# Designing a minibinder for a Brassica DUF7032 protein

The target is a DUF7032 domain-containing protein from Brassica.

Target sequence: MPLDNNGDCSLTELISSILDRISNLLSFKSKWSSIRVKLADLNPHLSDIAASSSSNQLALDFLLSARETLHDAASVAARCEGPNLSEGKLKTQSDVDSVMARLDRHVKDAEVLIKSGLLNEIVSILSKKEAAARNLVIRLQIGEPESKNSAIESLLREDDKNVMISIAQGVVPALVRLLDSCSLSMKEKVVVVISRISTVESSKHVLIAEGMSLLNHLLRVLESGSGF

Starting binder sequence: DDDDISELFSRLLEAIKNGSSADALEEIAEELAETIDSPEMLEIFKIIIRLIYLLAREKYGVTVSEEAIEKAIDKLEEAFEEKQKKKKK

This is the structural model for those sequences.
Amino acid sequence: MPLDNNGDCSLTELISSILDRISNLLSFKSKWSSIRVKLADLNPHLSDIAASSSSNQLALDFLLSARETLHDAASVAARCEGPNLSEGKLKTQSDVDSVMARLDRHVKDAEVLIKSGLLNEIVSILSKKEAAARNLVIRLQIGEPESKNSAIESLLREDDKNVMISIAQGVVPALVRLLDSCSLSMKEKVVVVISRISTVESSKHVLIAEGMSLLNHLLRVLESGSGF
Amino acid sequence: DDDDISELFSRLLEAIKNGSSADALEEIAEELAETIDSPEMLEIFKIIIRLIYLLAREKYGVTVSEEAIEKAIDKLEEAFEEKQKKKKK
Repeated sequence: MPLDNNGDCSLTELISSILDRISNLLSFKSKWSSIRVKLADLNPHLSDIAASSSSNQLALDFLLSARETLHDAASVAARCEGPNLSEGKLKTQSDVDSVMARLDRHVKDAEVLIKSGLLNEIVSILSKKEAAARNLVIRLQIGEPESKNSAIESLLREDDKNVMISIAQGVVPALVRLLDSCSLSMKEKVVVVISRISTVESSKHVLIAEGMSLLNHLLRVLESGSGF
Repeated sequence: DDDDISELFSRLLEAIKNGSSADALEEIAEELAETIDSPEMLEIFKIIIRLIYLLAREKYGVTVSEEAIEKAIDKLEEAFEEKQKKKKK
């Protein structure tokens, strides 16, 4: 029954019911105060986790386990409302301690679920940008002249963040090789791209690694007089 | 004239190795600017100056600051732009 939101109390409604009871409890008031804090810590996460539960088995398992704990908490709270502890003080204390420990685990698990979902989304976005940058590098390396030119035009229009991603995917060695083999008009564009790259702080290590090769290519361009 | 450009870049390398002042580097940059006849050459010269500095720093451990090199590059660009204004009329 825990998955039928229309047929069952929501977890938020169940928490509200337990919170209302806590102010009236006669036994274990300090422990129930701690439980109130844990319920307040848990409550904000539940709607976000529920929203992902149809596509995430870990989220579904968490919500089922959390519902079981909340039902147990409501049952133990009802036992603590009366002046007599029908199952005895030691048993009831053990049950309260168990609820408290389970809620603490649920709060920690909820935080892990929220963080892992956000991290996966960020990785997916970064992965798409890296794949696009790698595709540009491949077009520079093995593309037909028109595809190479399209890739260079894309690099001329990119923002600094995407240029840095392209540097990480190996765009500098590809541009250096083009200086020897491309048309005059493409050489002019390649030089502009390399000049822009040379101003970016993250390019220093790559420029050192390619340094003599790039220097020799640039000097040959100057000696040819063909473009500059 | 290719010999002139190569000699000027060799002078720049030696000035960097010897820890020359920013003023000395800017003087070489002004001489380099006189050899530039297009905006594309200007961009090539900027790249070469940065490369010479980075390679010299890696190989020799030079005392010339990156700031001094960027000031020399600024001077190169300024001198080239001033030269182009004179050529227009």

Every structure here is a prediction, and every binding outcome is inferred from those structures rather than measured.

## Along the binder's third helix

Problem: Binder Arg50 hydrogen-bonds to target Ser198, and binder Glu58 rests against target Ile208. What does Arg50→Tyr/Glu58→Asp do to the starting binder?

Solution: Predicted binding is reduced, so the starting binder remains the working design. Asp58 still meets Ile208, but Tyr50 only grazes target Ser198 and Lys204. The lost hydrogen bond is a plausible cause, though either substitution could be responsible.

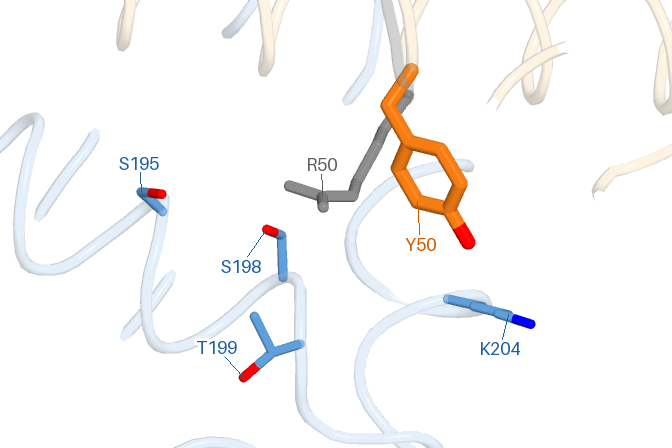
Arg50→Tyr near target Ser198 and Lys204, with the old side chain in gray, the new in orange and target residues in blue. Throughout, dashed lines are the polar contacts of just the one model drawn; only those that persist from model to model count as bonds in the text.

Problem: Binder Leu51 sits against target Leu207, Leu214 and Leu215. How does Leu51→Tyr fare?

Solution: It is predicted to destabilize the complex severely and is discarded. The mutant cannot be placed reliably on the target. A rigid ring with a polar tip probably fits poorly among these leucines.

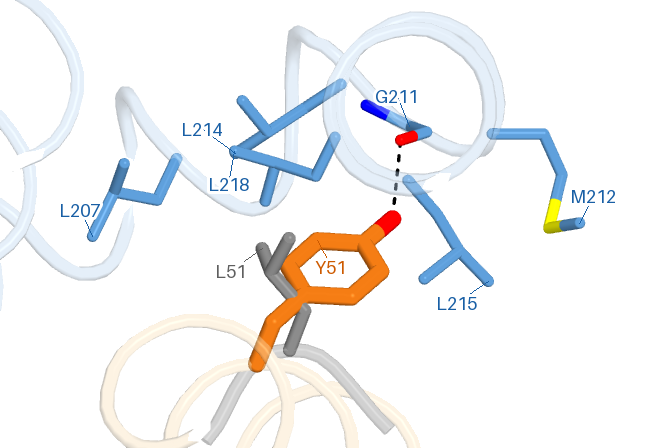
Leu51→Tyr among target Leu207, Leu214 and Leu215.

Problem: Binder Glu40 touches target Phe228 and the similarly charged Glu188. What follows from shortening it with Glu40→Asp?

Solution: The substitution is expected to hurt and is not kept. Asp40 stays beside Glu188 but loses Phe228, so it seems to give up a contact without relieving the repulsion.

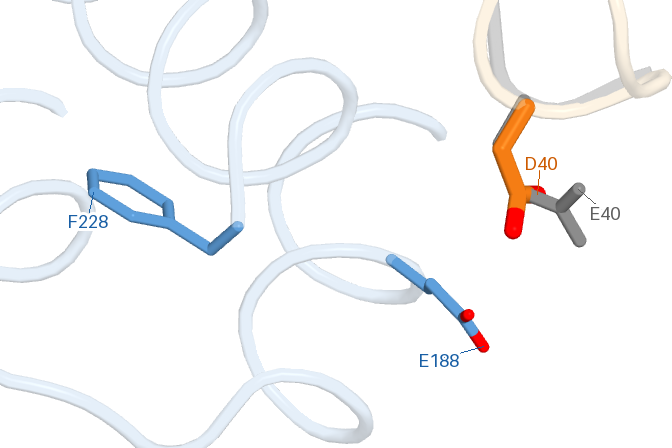
Glu40→Asp beside target Glu188 and Phe228.

Problem: Arg50→Trp/Leu51→Thr alters both the binder's hydrogen-bond partner for target Ser198 and its contact with target Leu207, Leu214 and Leu215. Does this help or hurt?

Solution: The pair is expected to reduce affinity sharply, and the working design stands. No trustworthy bound arrangement emerges. Threonine may be too small and polar for the leucine patch, but its effect cannot be separated from the tryptophan's.

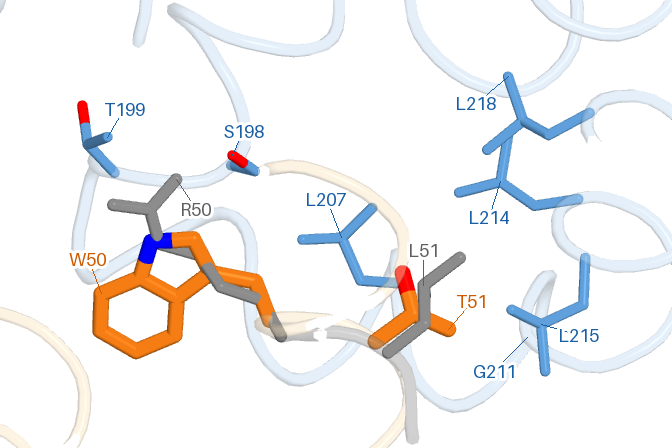
Arg50→Trp/Leu51→Thr with target Ser198, Leu207, Leu214 and Leu215.

Problem: Leu51→Trp alone offers target Leu207, Leu214 and Leu215 a larger hydrophobic partner than leucine. What happens?

Solution: Predicted binding is greatly reduced, so Leu51 stays. The binder's placement is again uncertain. Taken with the tyrosine mutant, this suggests that the patch needs leucine's size and shape as well as its hydrophobicity.

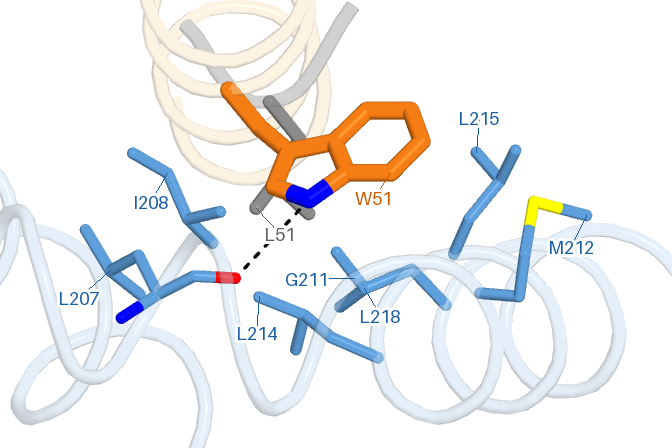
Leu51→Trp amid target Leu207, Gly211, Leu214 and Leu215.

Problem: Binder Glu58 lies against the nonpolar target Ile208. What comes of removing its charge with Glu58→Gln?

Solution: This is predicted to diminish binding, and glutamate is retained. Gln58 still touches Ile208, so the contacts do not explain the loss.

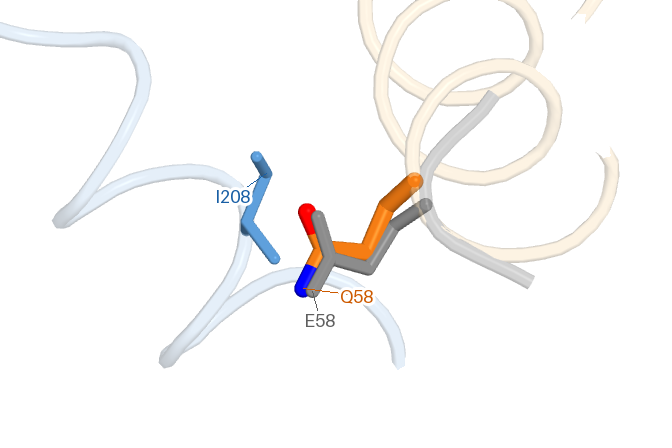
Glu58→Gln next to target Ile208.

Problem: Binder Asp37, in a loop, has no lasting partner, while binder Ile48 meets target Leu215 and Leu218. How does Asp37→Glu/Ile48→Glu compare with the working design?

Solution: It is expected to hurt badly and is dropped. There is no dependable bound structure to inspect. Burying a charge against leucines is costly, which makes Glu48 the likelier culprit.

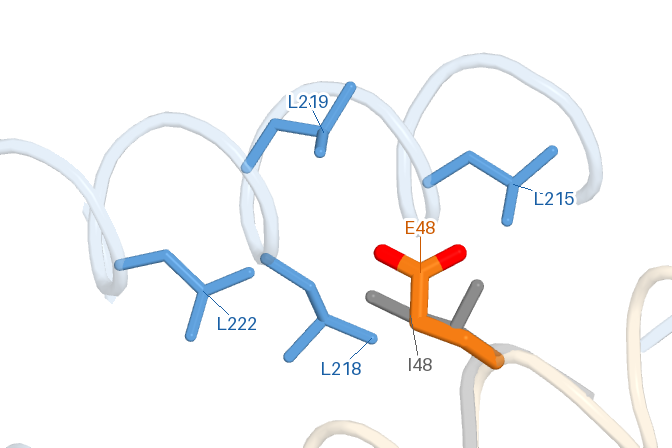
Ile48→Glu facing target Leu215, Leu218, Leu219 and Leu222.

## The start of helix 3 and the flanking helices

Problem: Binder loop residue Ser38 brushes target Phe228. In binder helix 4, Glu66 forms a salt bridge with target Lys204 but also lies near the negative target Glu201. What does Ser38→Thr/Glu66→Pro do?

Solution: The mutant is predicted to destabilize the complex and is set aside. Neither new residue holds a contact with the target. Losing the salt bridge may outweigh any relief from repulsion, and proline may disturb the helix, though Thr38 could also contribute.

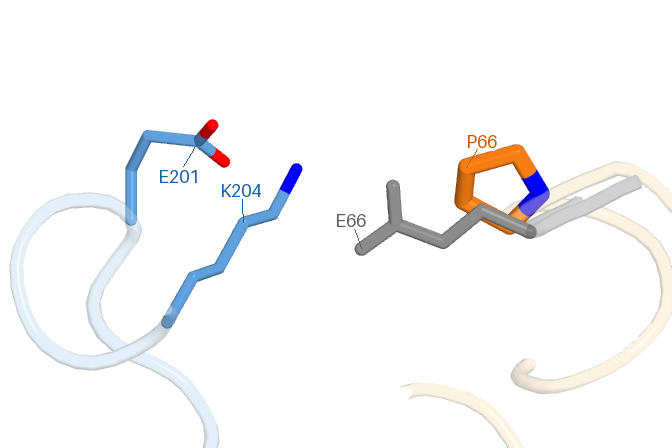
Glu66→Pro near target Glu201 and Lys204.

Problem: Return to binder Glu40, beside target Glu188 and Phe228. What is the effect of Glu40→Met?

Solution: It is expected to enhance affinity, and this mutant becomes the working design. Met40 lies against Glu188, while binder Ile44 exchanges target Phe228 for Val221. Unlike aspartate, methionine removes the negative charge while keeping a long side chain, which probably explains their opposite outcomes.

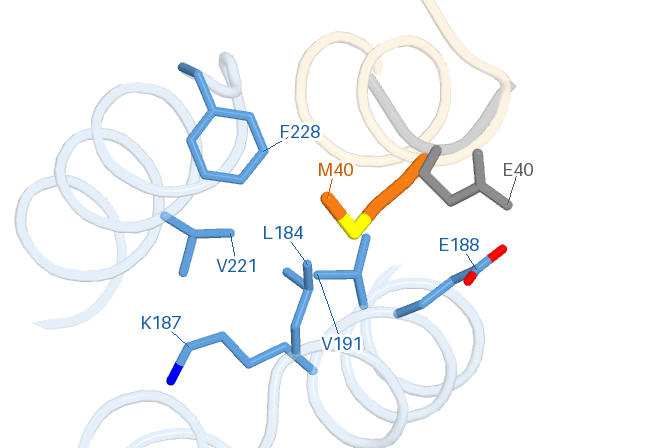
Glu40→Met with target Lys187, Glu188, Val221 and Phe228.

Problem: Binder Ile44 now nestles among target Val191, Leu218, Val221 and Leu222. Does trimming one carbon with Ile44→Val matter?

Solution: Predicted binding is essentially unchanged, and the working design keeps isoleucine. Val44 loses Val221 but holds the rest, suggesting that this particular contact adds little.

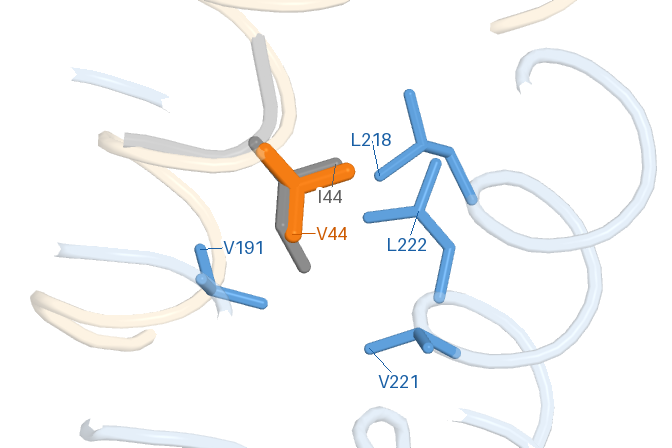
Ile44→Val among target Val191, Leu218, Val221 and Leu222.

Problem: In the working design, Asp2 of helix 1 only skims target Glu223, and Ile52 of helix 3 has no consistent target contact. What about Asp2→Tyr/Ile52→Leu?

Solution: The pair is predicted to boost binding, and both substitutions join Met40 in the working design. Tyr2 settles against target Leu222 and Glu223, Leu52 lightly touches target Leu215, and Met40 now reaches target Lys187. Replacing an acid near Glu223 with a ring that covers Leu222 looks favorable, but neither substitution is tested alone.

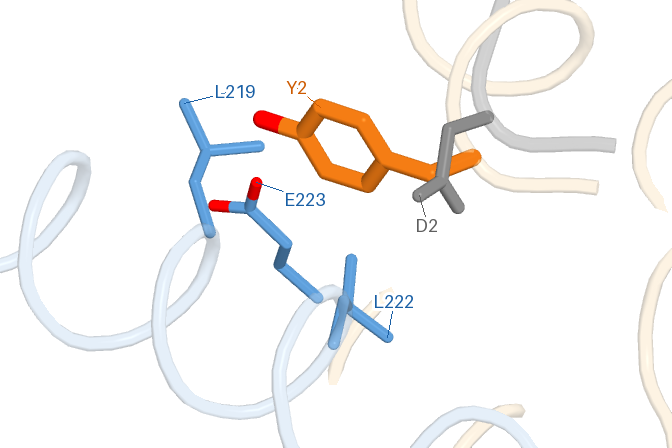
Asp2→Tyr beside target Leu219, Leu222 and Glu223.

Problem: Binder Met40 contacts target Lys187, Glu188 and, in this design, Phe228, while binder Phe45 leans on target Leu222. Where does Met40→Ile/Phe45→Thr lead?

Solution: It is expected to reduce affinity, so neither substitution is kept. Ile40 trades target Lys187 for Val191, and Thr45 loses hold of the target. Removing the ring from Leu222 may be the cost, although position 40 could share the blame.

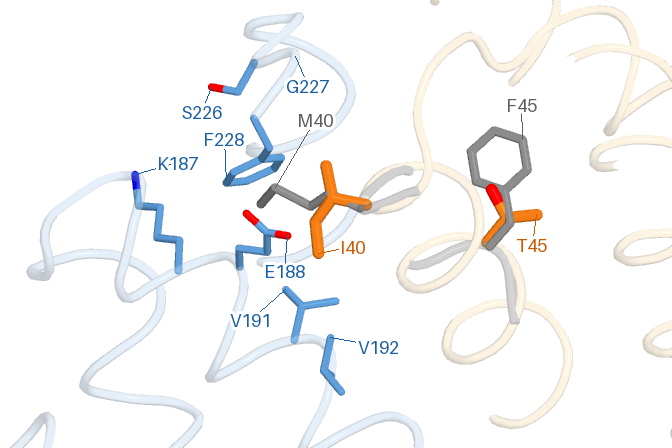
Met40→Ile/Phe45→Thr with target Lys187, Glu188, Val191 and Phe228.

## The periphery and the hydrophobic center

Problem: Binder Gln84, in helix 4, makes no regular contact with the target. What does Gln84→Met bring?

Solution: Predicted binding is about the same, and glutamine stays. Met84 does not engage the target either, presumably because it lies too far away.

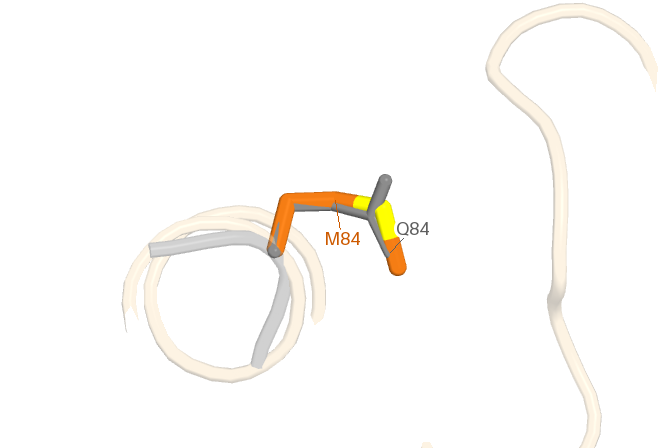
Gln84→Met, with no target residue near enough to draw.

Problem: Binder loop residue Asp37 now grazes target Phe228. How does Asp37→Glu behave on its own?

Solution: It is expected neither to help nor to hurt appreciably, and is not adopted. Glu37 finds no stable partner. Although the working design has since changed, this supports blaming Ile48→Glu for the large predicted loss in their earlier pairing.

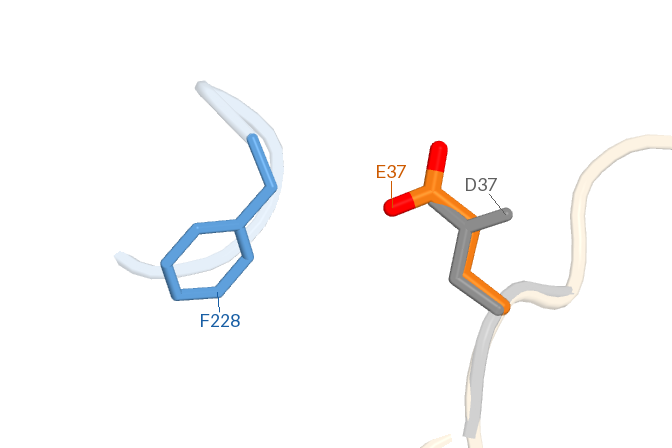
Asp37→Glu near target Phe228.

Problem: Binder Phe45 touches target Leu222, and binder Ile47 fits against target Val191, Ile194, Ser195 and Leu218. What results from Phe45→Ile/Ile47→Ser?

Solution: The mutant is predicted to diminish binding greatly and is rejected. Ile45 still reaches Leu222 and binder Ile48 gains target Leu219, but Ser47 makes only faint contact with isoleucine's former partners. A small polar residue probably leaves that hydrophobic surface poorly filled, though the pairing prevents a firm assignment.

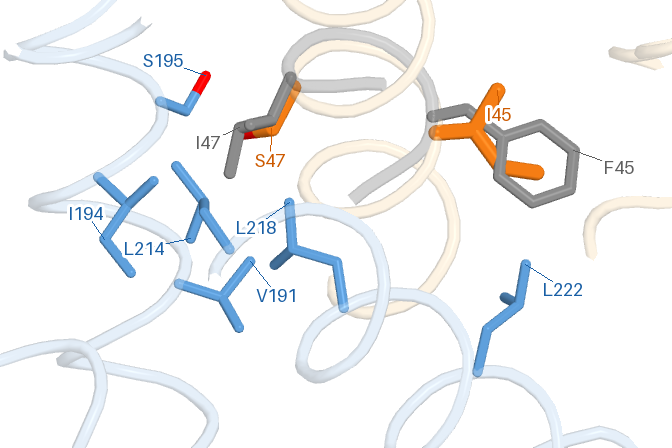
Phe45→Ile/Ile47→Ser with target Val191, Ile194, Ser195, Leu218 and Leu222.

## The interface as a whole

The best design carries Asp2→Tyr/Glu40→Met/Ile52→Leu. Its interface is modelled with confidence, and its predicted binding is greatly improved over the start.

Final binder sequence: DYDDISELFSRLLEAIKNGSSADALEEIAEELAETIDSPMMLEIFKIIIRLLYLLAREKYGVTVSEEAIEKAIDKLEEAFEEKQKKKKK

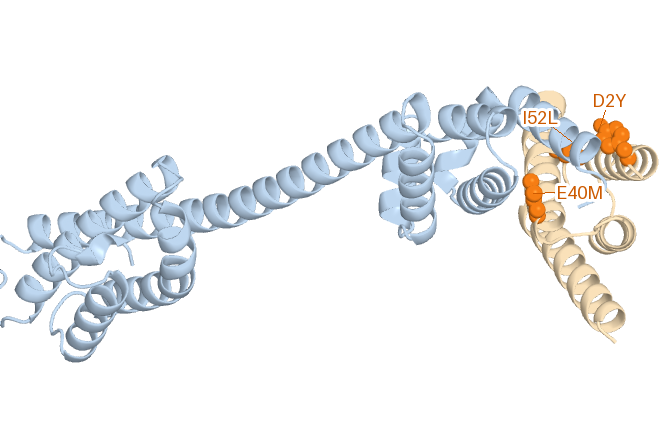
The final complex, with the target in pale blue, the binder in pale orange and the side chains that differ from the start as orange spheres.

The predictions favor a binder whose third helix lays aliphatic side chains along the target's leucine-rich surface: Ile47 against target Val191, Ile194 and Leu218, Ile48 against target Leu215 and Leu218, and Leu51 against target Leu207, Leu214 and Leu215. Every large predicted loss involves one of these binder positions, whereas position 44 accepts either isoleucine or valine.

Around this center, they favor a long, uncharged methionine at binder position 40 beside target Glu188, and glutamate over glutamine at 58. Binder Tyr2, against target Leu222 and Glu223, is favored together with Leu52. Paired substitutions also suggest keeping binder Phe45 on target Leu222, Arg50 hydrogen-bonded to target Ser198, and Glu66 bridged to target Lys204.

On the binder, the predictions argue against tyrosine or tryptophan at 51 and an acid at 40. Less directly, they warn against a charge at 48 and small polar side chains at 45, 47 or 51.